# Supplementary Note: Successive Side-Chain Swaps in a Nanobody Against a Bacterial Adenylyltransferase

The most distinctive feature of this site is a glutamate at the end of a strand, a negative charge that the starting binder met with two small serines and an arginine close by. Around it lay a loop rich in small polar residues, a greasy patch formed by neighbouring strands and a helix, and a lysine near the chain's beginning. The target is a probable nicotinate-nucleotide adenylyltransferase from Bacteria, an enzyme type that works in NAD biosynthesis. The binder is a nanobody, a single antibody domain that makes contact mostly through three loops, CDR1 to CDR3.

Nothing here was measured in a laboratory: structures and outcomes alike are computed.

Target sequence: MGSKRIGLFGGSFNPVHLGHLRAALEVRIAFELDTVLMIPSARPPHKPAKSMAPAADRLEMVRLATSATPEILESDMELNRPGLSYTVETIERFQAGVTDTTVFLIIGLDAFREYDTWHRYPDLFRLVPIIVLLRPGKKIVDLPGAGRLIKKQLASDISDQYRFDPSSSSLVHPDLKPVHILEVTRLNISSSHIRRLVKNNISIQFLVPEPVNQYIAKQGFYQ

Starting nanobody: QVQLVESGGGLVRTGGSLRLSCAASGSNLSNLDFKWYRQAPGLQREWIATISYSGRTQYASSVEGRFTGSRENEETVYLYLNNLEPEDTAVYYCEVLDQRILAFYWGQGTQVTVSS

The predicted pose of the binder on its target:
Amino acid sequence: MGSKRIGLFGGSFNPVHLGHLRAALEVRIAFELDTVLMIPSARPPHKPAKSMAPAADRLEMVRLATSATPEILESDMELNRPGLSYTVETIERFQAGVTDTTVFLIIGLDAFREYDTWHRYPDLFRLVPIIVLLRPGKKIVDLPGAGRLIKKQLASDISDQYRFDPSSSSLVHPDLKPVHILEVTRLNISSSHIRRLVKNNISIQFLVPEPVNQYIAKQGFYQ
Amino acid sequence: QVQLVESGGGLVRTGGSLRLSCAASGSNLSNLDFKWYRQAPGLQREWIATISYSGRTQYASSVEGRFTGSRENEETVYLYLNNLEPEDTAVYYCEVLDQRILAFYWGQGTQVTVSS
């Protein structure tokens, strides 16, 4: 039983949809992960219930959505915490334990661009390799462009010693953990569009797994 | 640390049934995801069932309808093997993921032999 590789895929998942599931599968394959944990974030304080389902229900939707994929599991790790606060403290707690597990943090480009809002964010780049998910686009953000954008941000906030390695599609550093970039299949599906369809009493079939669709209707979310 | 003990294997005739168990021991045994694998001689290890920490179950197509997993508590899961065929002969392993510390554990395995 060799060492294990696990991906932590955080997001609001409000609701989880086929785009999230496809990305989780592609990152698992590309990085040879044994498990991807999909980790719903806590609800921000004072957010209206209509715009965001409760965290426990978003977890249930992830559980329903991943039931056919044994390598992709739900996690309640961040259920009662705002934002992405789990990263530094959780990884430090993990690294204090004696394990042979390699941990990767998986996040979309837009969320990554806001890392300066994360608790103790500079420590994260010492602790864990990060996989930034890039949706292919026409002109706005391609892989070389994403590399330059991330390098510039890292130079400003973390270190000017990151260098882009095109052979691995990664920002590498002599002492800090790499930042990998992965282009995933773009399914033009967004949680905000799904929520709008539900509000207007329009079907969301084929945008989410059917058990998720039924759960949303039964619970009455997003109305 | 989590330690795992599989049990319940043995020799059974075609069409027979067995109940396997996987019992975890250690401190703070919550948020454990259990997976069952099997390995026949000369073959790759095959995933057959998942029992998540919330109790959700999933099965490989090769065993769906014949095998049933259940969770007794946070520490113990069962795998009920029904309508066994000679092709089900293998060592059955339990793997646990402890989500609190992101650690994986394996048991020693239990032999299942199905005779014609």
């Amino acid at each position: 039983m060799g060492s294990k590789r696990i991906g932590l895929f955080g997001g609001s998942f409000n609701p989880v949809h086929l785009g999230h599931l496809r990305a989780a599968l592609e990152v698992r394959i590309a990085f040879e992960l044994d498990t991807v944990l999909m980790i719903p974030s806590a609800r921000p304080p004072h957010k209206p219930a209509k715009s965001m389902a409760p965290a426990a229900d978003r977890l249930e939707m992830v559980r329903l959505a991943t039931s056919a994929t044994p390598e992709i599991l739900e996690s309640d790790m961040e259920l009662n915490r705002p934002g992405l606060s789990y990263t530094v403290e959780t990884i430090e707690r993990f690294q204090a334990g004696v394990t042979d597990t390699t941990v990767f943090l998986i996040i979309g480009l837009d969320a990554f661009r806001e890392y300066d809002t994360w608790h103790r964010y500079p420590d994260l780049f010492r602790l864990v390799p990060i996989i930034v998910l890039l949706r292919p686009g026409k002109k706005i953000v391609d892989l070389p462009g994403a590399g330059r954008l991330i390098k510039k941000q890292l130079a400003s906030d973390i270190s000017d010693q990151y260098r882009f390695d095109p052979s691995s599609s990664s920002l590498v550093h002599p002492d800090l953990k790499p930042v990998h970039i992965l282009e995933v299949t773009r399914l033009n599906i967004s949680s905000s569009h799904i929520r709008r369809l539900v509000k207007n009493n329009i079907s969301i079939q084929f945008l989410v797994p059917e058990p998720v669709n039924q759960y949303i209707a039964k619970q009455g979310f997003y109305q | 640390q989590v330690q795992l003990v599989e049990s319940g294997g043995g020799l059974v005739r075609t069409g027979g049934s067995l109940r396997l168990s996987c019992a975890a021991s250690g401190s703070n045994l919550s948020n454990l995801d259990f997976k069952w694998y099997r390995q026949a001689p000369g073959l790759q290890r095959e995933w057959i069932a998942t029992i998540s920490y919330s109790g959700r179950t999933q099965y490989a197509s090769s065993v769906e309808g014949r095998f049933t997993g259940s969770r007794e508590n946070e520490e113990t899961v069962y795998l009920y093997l029904n309508n066994l065929e000679p092709e089900d002969t293998a060592v059955y392993y339990c793997e646990v993921l402890d989500q609190r510390i992101l650690a994986f554990y394996w048991g020693q395995g239990t032999q299942v032999t199905v005779s014609s």

Numbering runs sequentially along each chain as shown, not by an antibody scheme. The glutamate is target Glu74. In the starting model, binder Ser52 and Ser54 (CDR2) hydrogen-bonded to it, while Asn31 (CDR1) reached target Asp76. Arg56 and Gln58 (CDR2) lay over the helix and loop around target Arg63 and Ser67. In CDR3, Glu95 formed a salt bridge with target Lys4, and Leu97, Leu102 and Phe104 covered nonpolar ground. Each round below tested one or two swaps on the template, the best design so far.

## Round 1: Phe104 to Gly

The swap was Phe104 to Gly, late in CDR3. The modelled interface deteriorated severely, and the template stayed as it was. Phe104 had rested against target Lys4 and Ile6, whereas Gly104 could not be placed with confidence. Glycine has no side chain with which to cover those residues, which probably explains much of the loss.

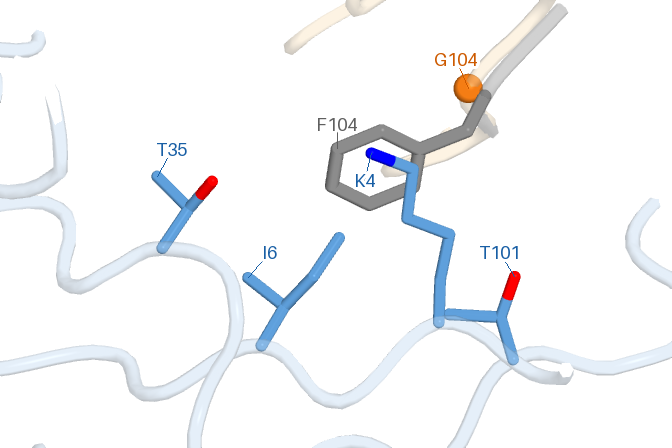
Close-up of Phe104 to Gly near target Lys4, Ile6, Thr35 and Thr101, with the old side chain gray, the new one orange and the target's residues blue. Only one of the repeated predictions is pictured each time, with dashes for its possible hydrogen bonds; the text follows the consensus of the predictions, so the two can differ.

## Round 2: Gln58 to Ser

The swap was Gln58 to Ser, at the far end of CDR2. The new design was predicted to bind better and became the template. Gln58 had hydrogen-bonded to the backbone of target Ser67 and lain against Ser67 and Pro70; Ser58 only grazed those two. Nearby, binder Arg56 gained hydrogen bonds to Thr66, through both its side chain and its backbone, and to the backbone of Thr69. The shorter serine may have left more room for the arginine. Phe104 lost its contact with target Ile6 but kept Lys4.

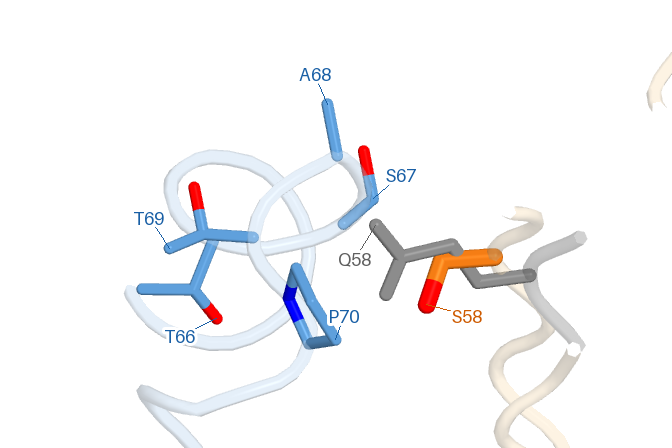
Close-up of Gln58 to Ser beside target Thr66, Ser67, Ala68, Thr69 and Pro70.

## Round 3: Lys35 to Met and Phe104 to Asp

Two swaps came together, Lys35 to Met in CDR1 and Phe104 to Asp in CDR3. The pair was expected to reduce affinity greatly, so the template was unchanged. Lys35 had hydrogen-bonded to the backbone of target Pro70, and methionine cannot replace that bond with its side chain. Phe104 had lain on Lys4. Neither new residue was confidently placed, and the round cannot divide the loss between them.

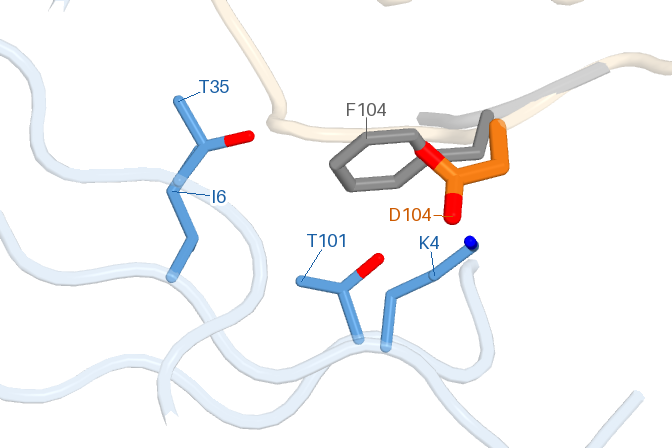
Close-up of Phe104 to Asp laid onto the earlier design's pose, with target Lys4, Ile6, Thr35 and Thr101.

## Round 4: Asn31 to His and Arg100 to Ser

The swaps were Asn31 to His in CDR1 and Arg100 to Ser in CDR3. Together they were predicted to bind better, and both were carried forward. His31 kept the hydrogen bond to target Asp76 and added one to Asn80. Arg100 had made no steady contact, while Ser100 lightly touched Phe94. The contacts point more clearly to the histidine, whose ring can hydrogen-bond and reach further, but the two effects were not separated.

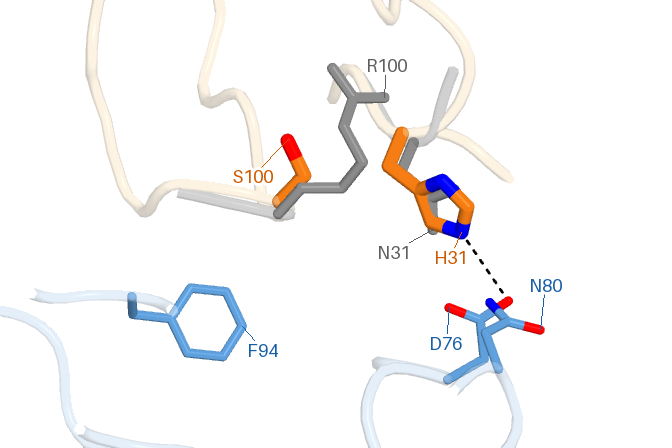
Close-up of Asn31 to His and Arg100 to Ser, with target Asp76, Asn80 and Phe94.

## Round 5: Lys35 to Phe and Phe104 to Glu

This round joined Lys35 to Phe with Phe104 to Glu. The modelled interface became much worse, and neither swap was kept. In the template of that point, Lys35 made only light contact with target Asp34, Thr35 and Pro70, and Phe104 still covered Lys4. Neither replacement had a reliable position. Glutamate's charge is opposite to that of Lys4, yet any attraction did not rescue the pair; loss of the aromatic ring is a plausible contributor.

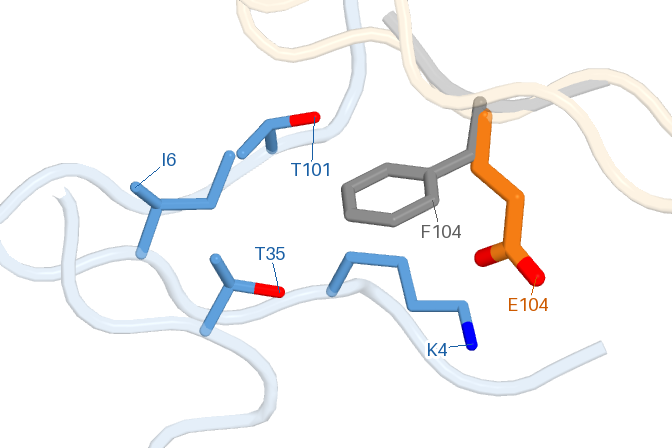
Close-up of Phe104 to Glu laid onto the earlier design's pose, with target Lys4, Ile6, Thr35 and Thr101.

## Round 6: Ser52 to Thr and Ser54 to Thr

Both swaps, Ser52 to Thr and Ser54 to Thr, lay in CDR2 facing target Glu74. The double change was expected to enhance affinity, and it entered the template. Each serine had hydrogen-bonded to Glu74; each threonine kept that bond and also rested against the glutamate. Threonine retains the hydroxyl and adds a methyl group, which probably accounts for the extra contact. Tyr53 gained a hydrogen bond to the Asp76 side chain, and Arg56 exchanged one with the Thr66 side chain for one with the Ser67 backbone. The share owed to each threonine is unknown.

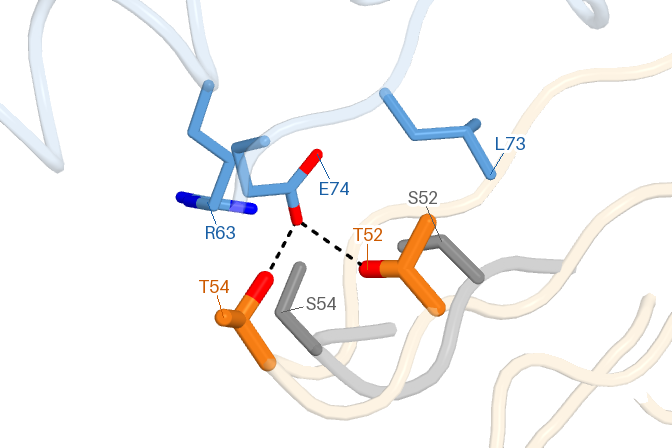
Close-up of Ser52 to Thr and Ser54 to Thr around target Arg63, Leu73 and Glu74.

## Round 7: Ser58 to Gln and Asp98 to Asn

Here Ser58 went back to Gln, alongside Asp98 to Asn in CDR3. The result was predicted to bind worse, and the template kept Ser58 and Asp98. Gln58 recovered its hydrogen bond to the Ser67 backbone and its contact with Ser67 and Pro70, but Arg56 lost its own bond to the Ser67 backbone. Competition between the two longer side chains would fit this and round 2. Residue 98 made no steady contact in either form, though its part was not isolated.

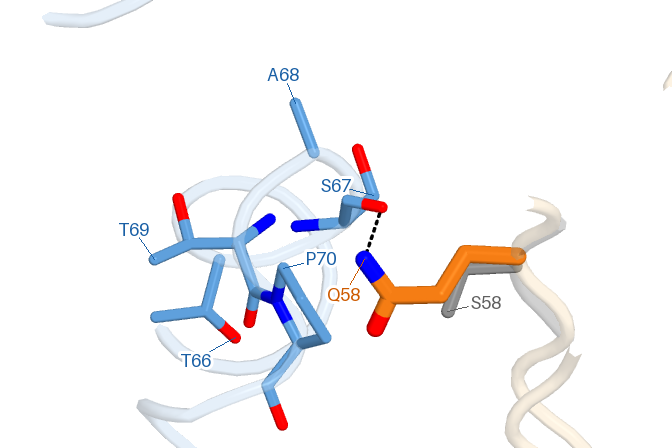
Close-up of Ser58 to Gln beside target Thr66, Ser67, Ala68, Thr69 and Pro70.

## Round 8: Thr50 to Asp and Leu102 to Phe

The swaps were Thr50 to Asp, at the start of CDR2, and Leu102 to Phe in CDR3. Affinity was expected to fall sharply, and the template did not change. Phe102 actually touched more of the target than Leu102 had: it kept Leu8, Thr90 and Val103 and added Ile6, Met77 and Phe94. Asp50, like Thr50, only skimmed Pro70 and Leu73. A negative charge beside those nonpolar residues may have been costly, but the pair leaves this open. Thr52 and Arg56 also lost some contacts.

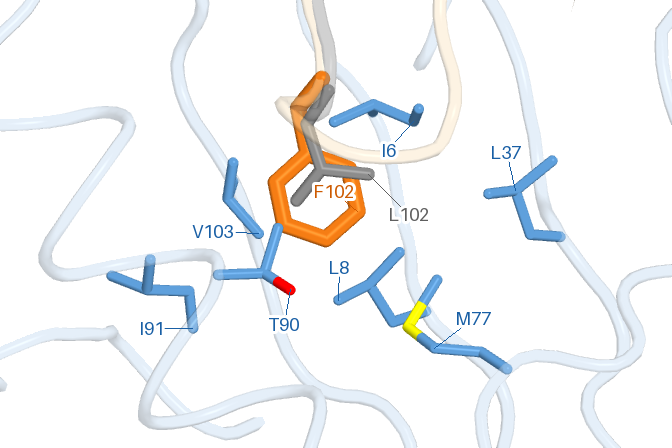
Close-up of Leu102 to Phe among target Ile6, Leu8, Leu37, Met77, Thr90, Ile91 and Val103.

## Round 9: Asp33 to Tyr

A single swap, Asp33 to Tyr, was made in CDR1. It was predicted to bind worse, leaving the template in place. Asp33 had rested on target Leu73; Tyr33 did so too, and added Leu37 and a hydrogen bond to the Glu74 backbone. In exchange, binder Gln99 lost those same two contacts, and Thr52 no longer lay against Glu74. The bulkier tyrosine probably displaced its neighbours' interactions more than it added to them.

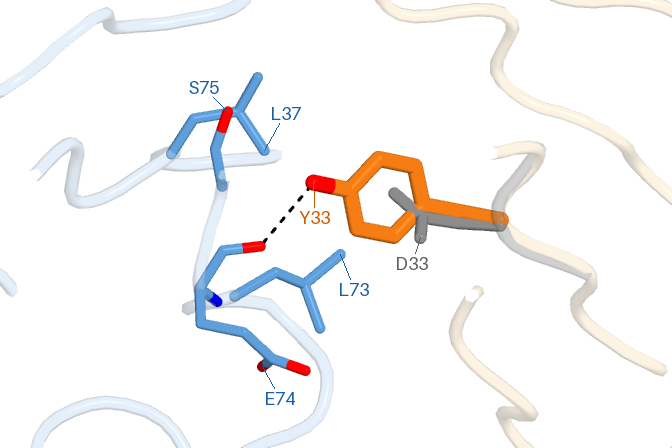
Close-up of Asp33 to Tyr with target Leu37, Leu73, Glu74 and Ser75.

## Round 10: Tyr53 to His and Ser100 to Ala

Tyr53 to His in CDR2 was paired with Ser100 to Ala in CDR3. The modelled interface held essentially level, and the template was retained. Tyr53 had touched target Glu74, Ser75 and Asp76 and hydrogen-bonded to Asp76; His53 kept only its contacts with Asp76. The backbone of Ser100 had hydrogen-bonded to Arg93, whereas Ala100 just brushed Thr90. Arg56 gained hydrogen bonds to Thr66 and the Thr69 backbone, while His31 lost its bond to Asp76. These gains and losses may have offset one another.

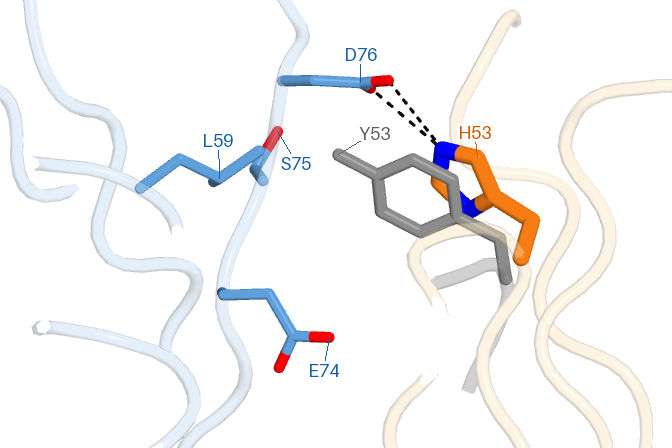
Close-up of Tyr53 to His near target Leu59, Glu74, Ser75 and Asp76.

## Round 11: Thr54 to Asp

Thr54 to Asp was tested alone in CDR2. It was predicted to bind far worse, and Thr54 remained in the template. Thr54 had hydrogen-bonded to target Glu74 and lain against it; Asp54 made no steady contact. Repulsion between two negative charges is the likely reason. The disturbance spread, with Thr52 losing its hydrogen bond to Glu74 and Arg56 ending up close to the like-charged Arg63.

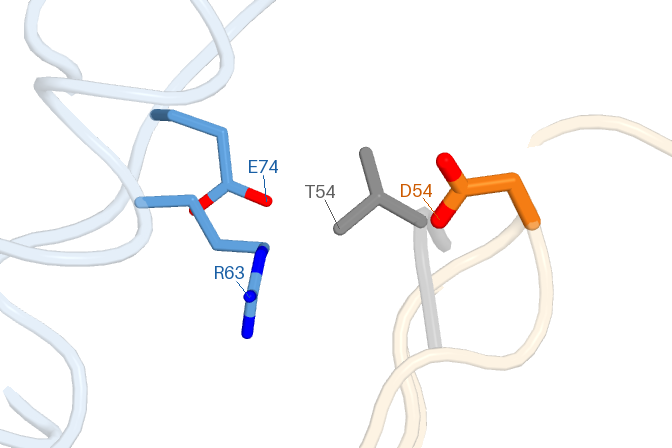
Close-up of Thr54 to Asp with target Arg63 and Glu74.

## Round 12: Leu97 to Glu and Ile101 to Phe

Two CDR3 swaps were combined, Leu97 to Glu and Ile101 to Phe. A large loss of affinity was expected, so neither was adopted. Leu97 had covered target Ile6, and Ile101 had lightly touched Thr90 and Phe94; both replacements lacked a dependable position. A charged glutamate is a poor match for Ile6, a probable part of the problem, though the phenylalanine may also have contributed.

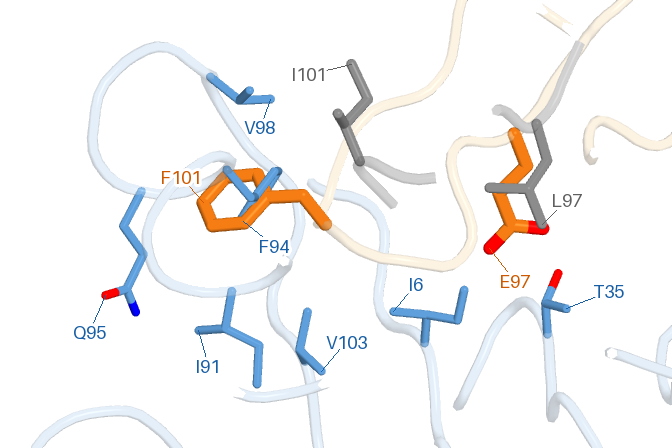
Close-up of Leu97 to Glu and Ile101 to Phe laid onto the earlier design's pose, with target Ile6, Thr35, Ile91, Phe94, Gln95, Val98 and Val103.

## Round 13: Arg56 to Gly and Leu102 to Gly

Glycine replaced both Arg56 in CDR2 and Leu102 in CDR3. The modelled interface deteriorated heavily, and the template stood. Arg56 had formed a salt bridge with target Glu74, hydrogen-bonded to the backbones of Thr66, Ser67 and Ile72, and covered Arg63; Gly56 merely grazed Arg63. Leu102 had sat against Leu8, Thr90 and Val103, whereas Gly102 offered only a backbone hydrogen bond to Thr101. Both swaps removed side chains in contact, and their costs cannot be told apart.

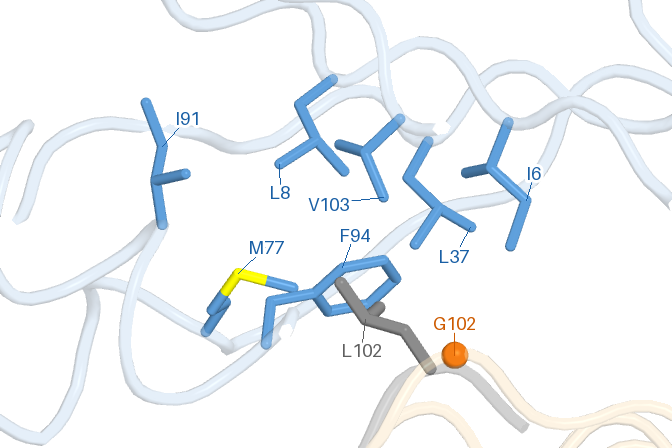
Close-up of Leu102 to Gly among target Ile6, Leu8, Leu37, Met77, Ile91, Phe94 and Val103.

## Round 14: Phe104 to Leu

Phe104 to Leu, alone in CDR3, was a milder change than the earlier ones at this position. Even so, it was predicted to bind far worse, and Phe104 was kept. The phenylalanine had lain against target Lys4 and Thr101; leucine held on to Lys4 only. Greasiness alone was evidently not enough in the prediction, and the larger aromatic ring probably mattered.

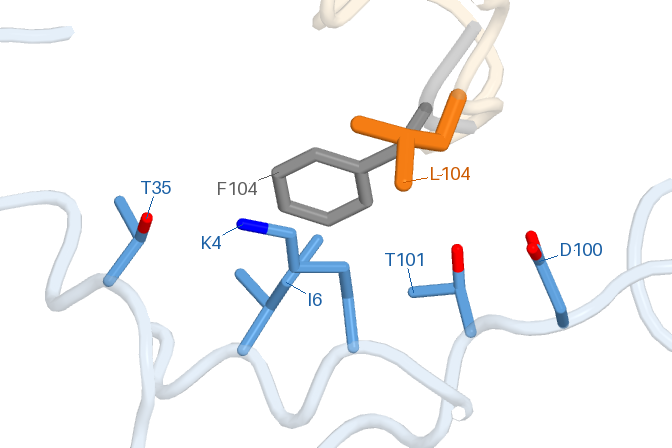
Close-up of Phe104 to Leu near target Lys4, Ile6, Thr35, Asp100 and Thr101.

## Round 15: Ile101 to Val

Ile101 to Val trimmed a CDR3 side chain slightly. Predicted affinity was practically unchanged, and the template kept its isoleucine. Ile101 had made light contact with target Thr90 and Phe94, and Val101 touched Phe94 alone. So small a change at the margin of the interface would be expected to matter little.

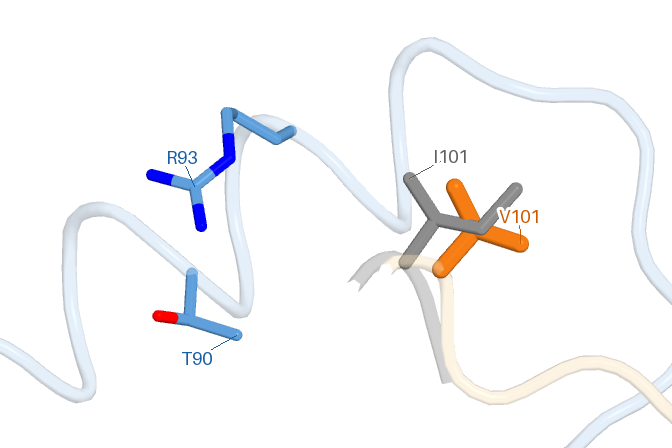
Close-up of Ile101 to Val near target Thr90 and Arg93.

## Round 16: Glu95 to Tyr

Glu95 to Tyr was a lone swap at the start of CDR3. It was expected to reduce affinity greatly, and the glutamate stayed. Glu95 had formed a salt bridge with target Lys4, which Tyr95 only grazed. Loss of the opposite charge is the simplest explanation.

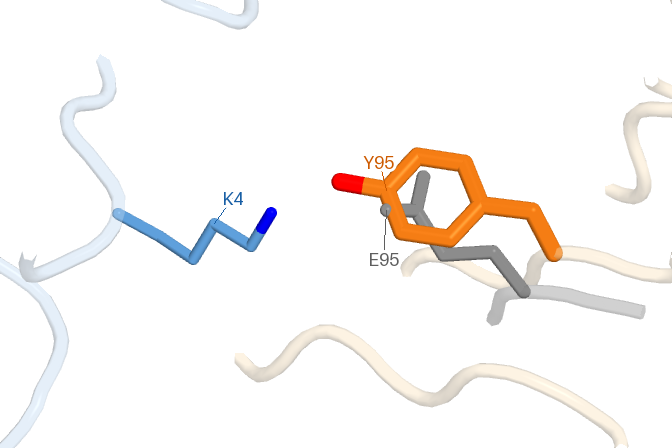
Close-up of Glu95 to Tyr facing target Lys4.

## Round 17: Gly55 to Leu and Leu102 to Lys

Gly55 to Leu in CDR2 was joined to Leu102 to Lys in CDR3. The pair was predicted to bind far worse, and the template was not altered. Gly55 had grazed target Arg63, and Leu102 had covered Leu8, Thr90 and Val103; neither new side chain was placed with confidence. A charged lysine probably suits that largely nonpolar pocket badly, but the leucine's effect remains unknown.

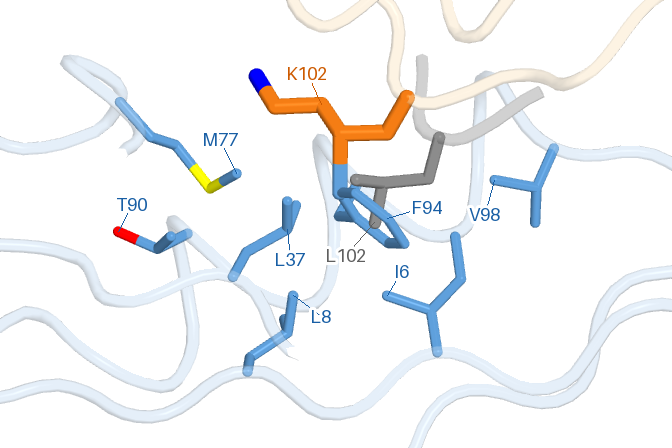
Close-up of Leu102 to Lys among target Ile6, Leu8, Leu37, Met77, Thr90, Phe94 and Val98.

## Round 18: Thr54 to Asp and Arg56 to Tyr

Thr54 to Asp returned, this time with Arg56 to Tyr, also in CDR2. The modelled interface again worsened greatly, and the template was left alone. Asp54 sat close to the like-charged target Glu74, in keeping with the repulsion inferred in round 11. Tyr56 covered Arg63 but lost the salt bridge to Glu74 and the backbone hydrogen bonds of Arg56. Because Asp54 alone had already been predicted far worse, the tyrosine's share is uncertain.

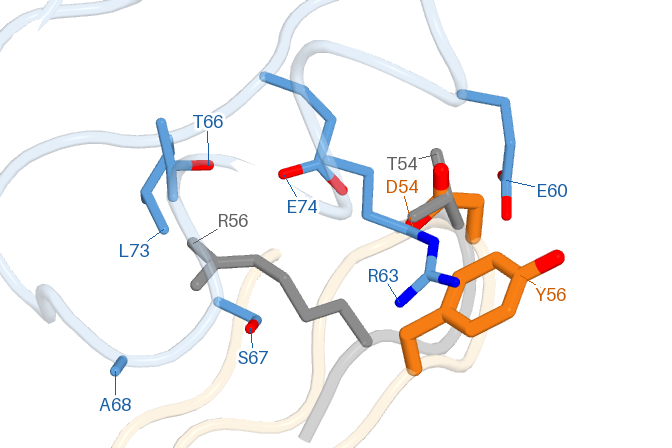
Close-up of Thr54 to Asp and Arg56 to Tyr with target Glu60, Arg63, Thr66, Ser67, Ala68, Leu73 and Glu74.

## The final design

The best design was the template formed in round 6. It carried five swaps from the start: Asn31 to His, Ser52 to Thr, Ser54 to Thr, Gln58 to Ser and Arg100 to Ser. It was predicted to bind far better than the starting nanobody.

Final nanobody: QVQLVESGGGLVRTGGSLRLSCAASGSNLSHLDFKWYRQAPGLQREWIATITYTGRTSYASSVEGRFTGSRENEETVYLYLNNLEPEDTAVYYCEVLDQSILAFYWGQGTQVTVSS

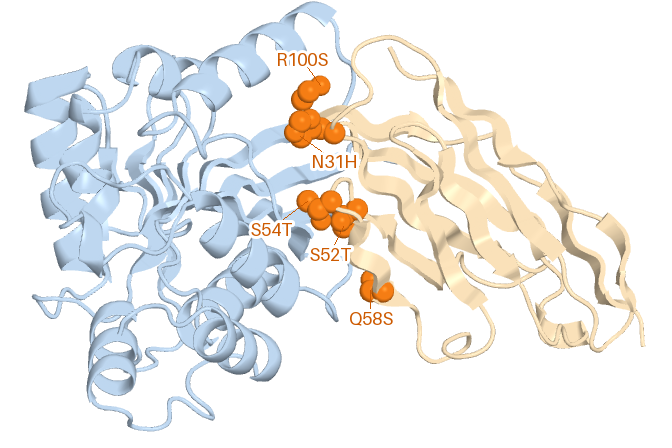
The whole final complex, with the target pale blue, the binder pale orange and the side chains that differ from the start as orange spheres.

## What this target wants from a binder

Around target Glu74, the predictions favored small hydroxyl side chains at binder positions 52 and 54, with threonine preferred to serine when both changed together. Aspartate at 54 was strongly disfavored, even alone. Arg56 appeared to be an anchor, bridging Glu74 and the loop near Ser67, although it was replaced only in company. Beside it, a short serine at 58 was favored over glutamine, most clearly in round 2.

At target Lys4, the predictions favored a negative charge at 95 and a phenylalanine at 104. Glycine and leucine each failed alone at 104 in the predictions; aspartate and glutamate fared no better, but only alongside changes at Lys35. That lysine's own value is therefore unsettled.

On the greasy patch, leucines at 97 and 102 fitted best among the options tried, though every change to them came with another. Extra contact was no guarantee, as Phe102 and Tyr33 showed. Asp33 was favored over tyrosine, and histidine at 31 looked useful near Asp76, with its credit shared with Ser100. Position 101 tolerated valine, and the joint change at 53 and 100 made little predicted difference.

Overall, the predictions favored matching charge at Glu74 and Lys4, keeping nonpolar side chains over the strands, and avoiding bulk that disturbs contacts already in place.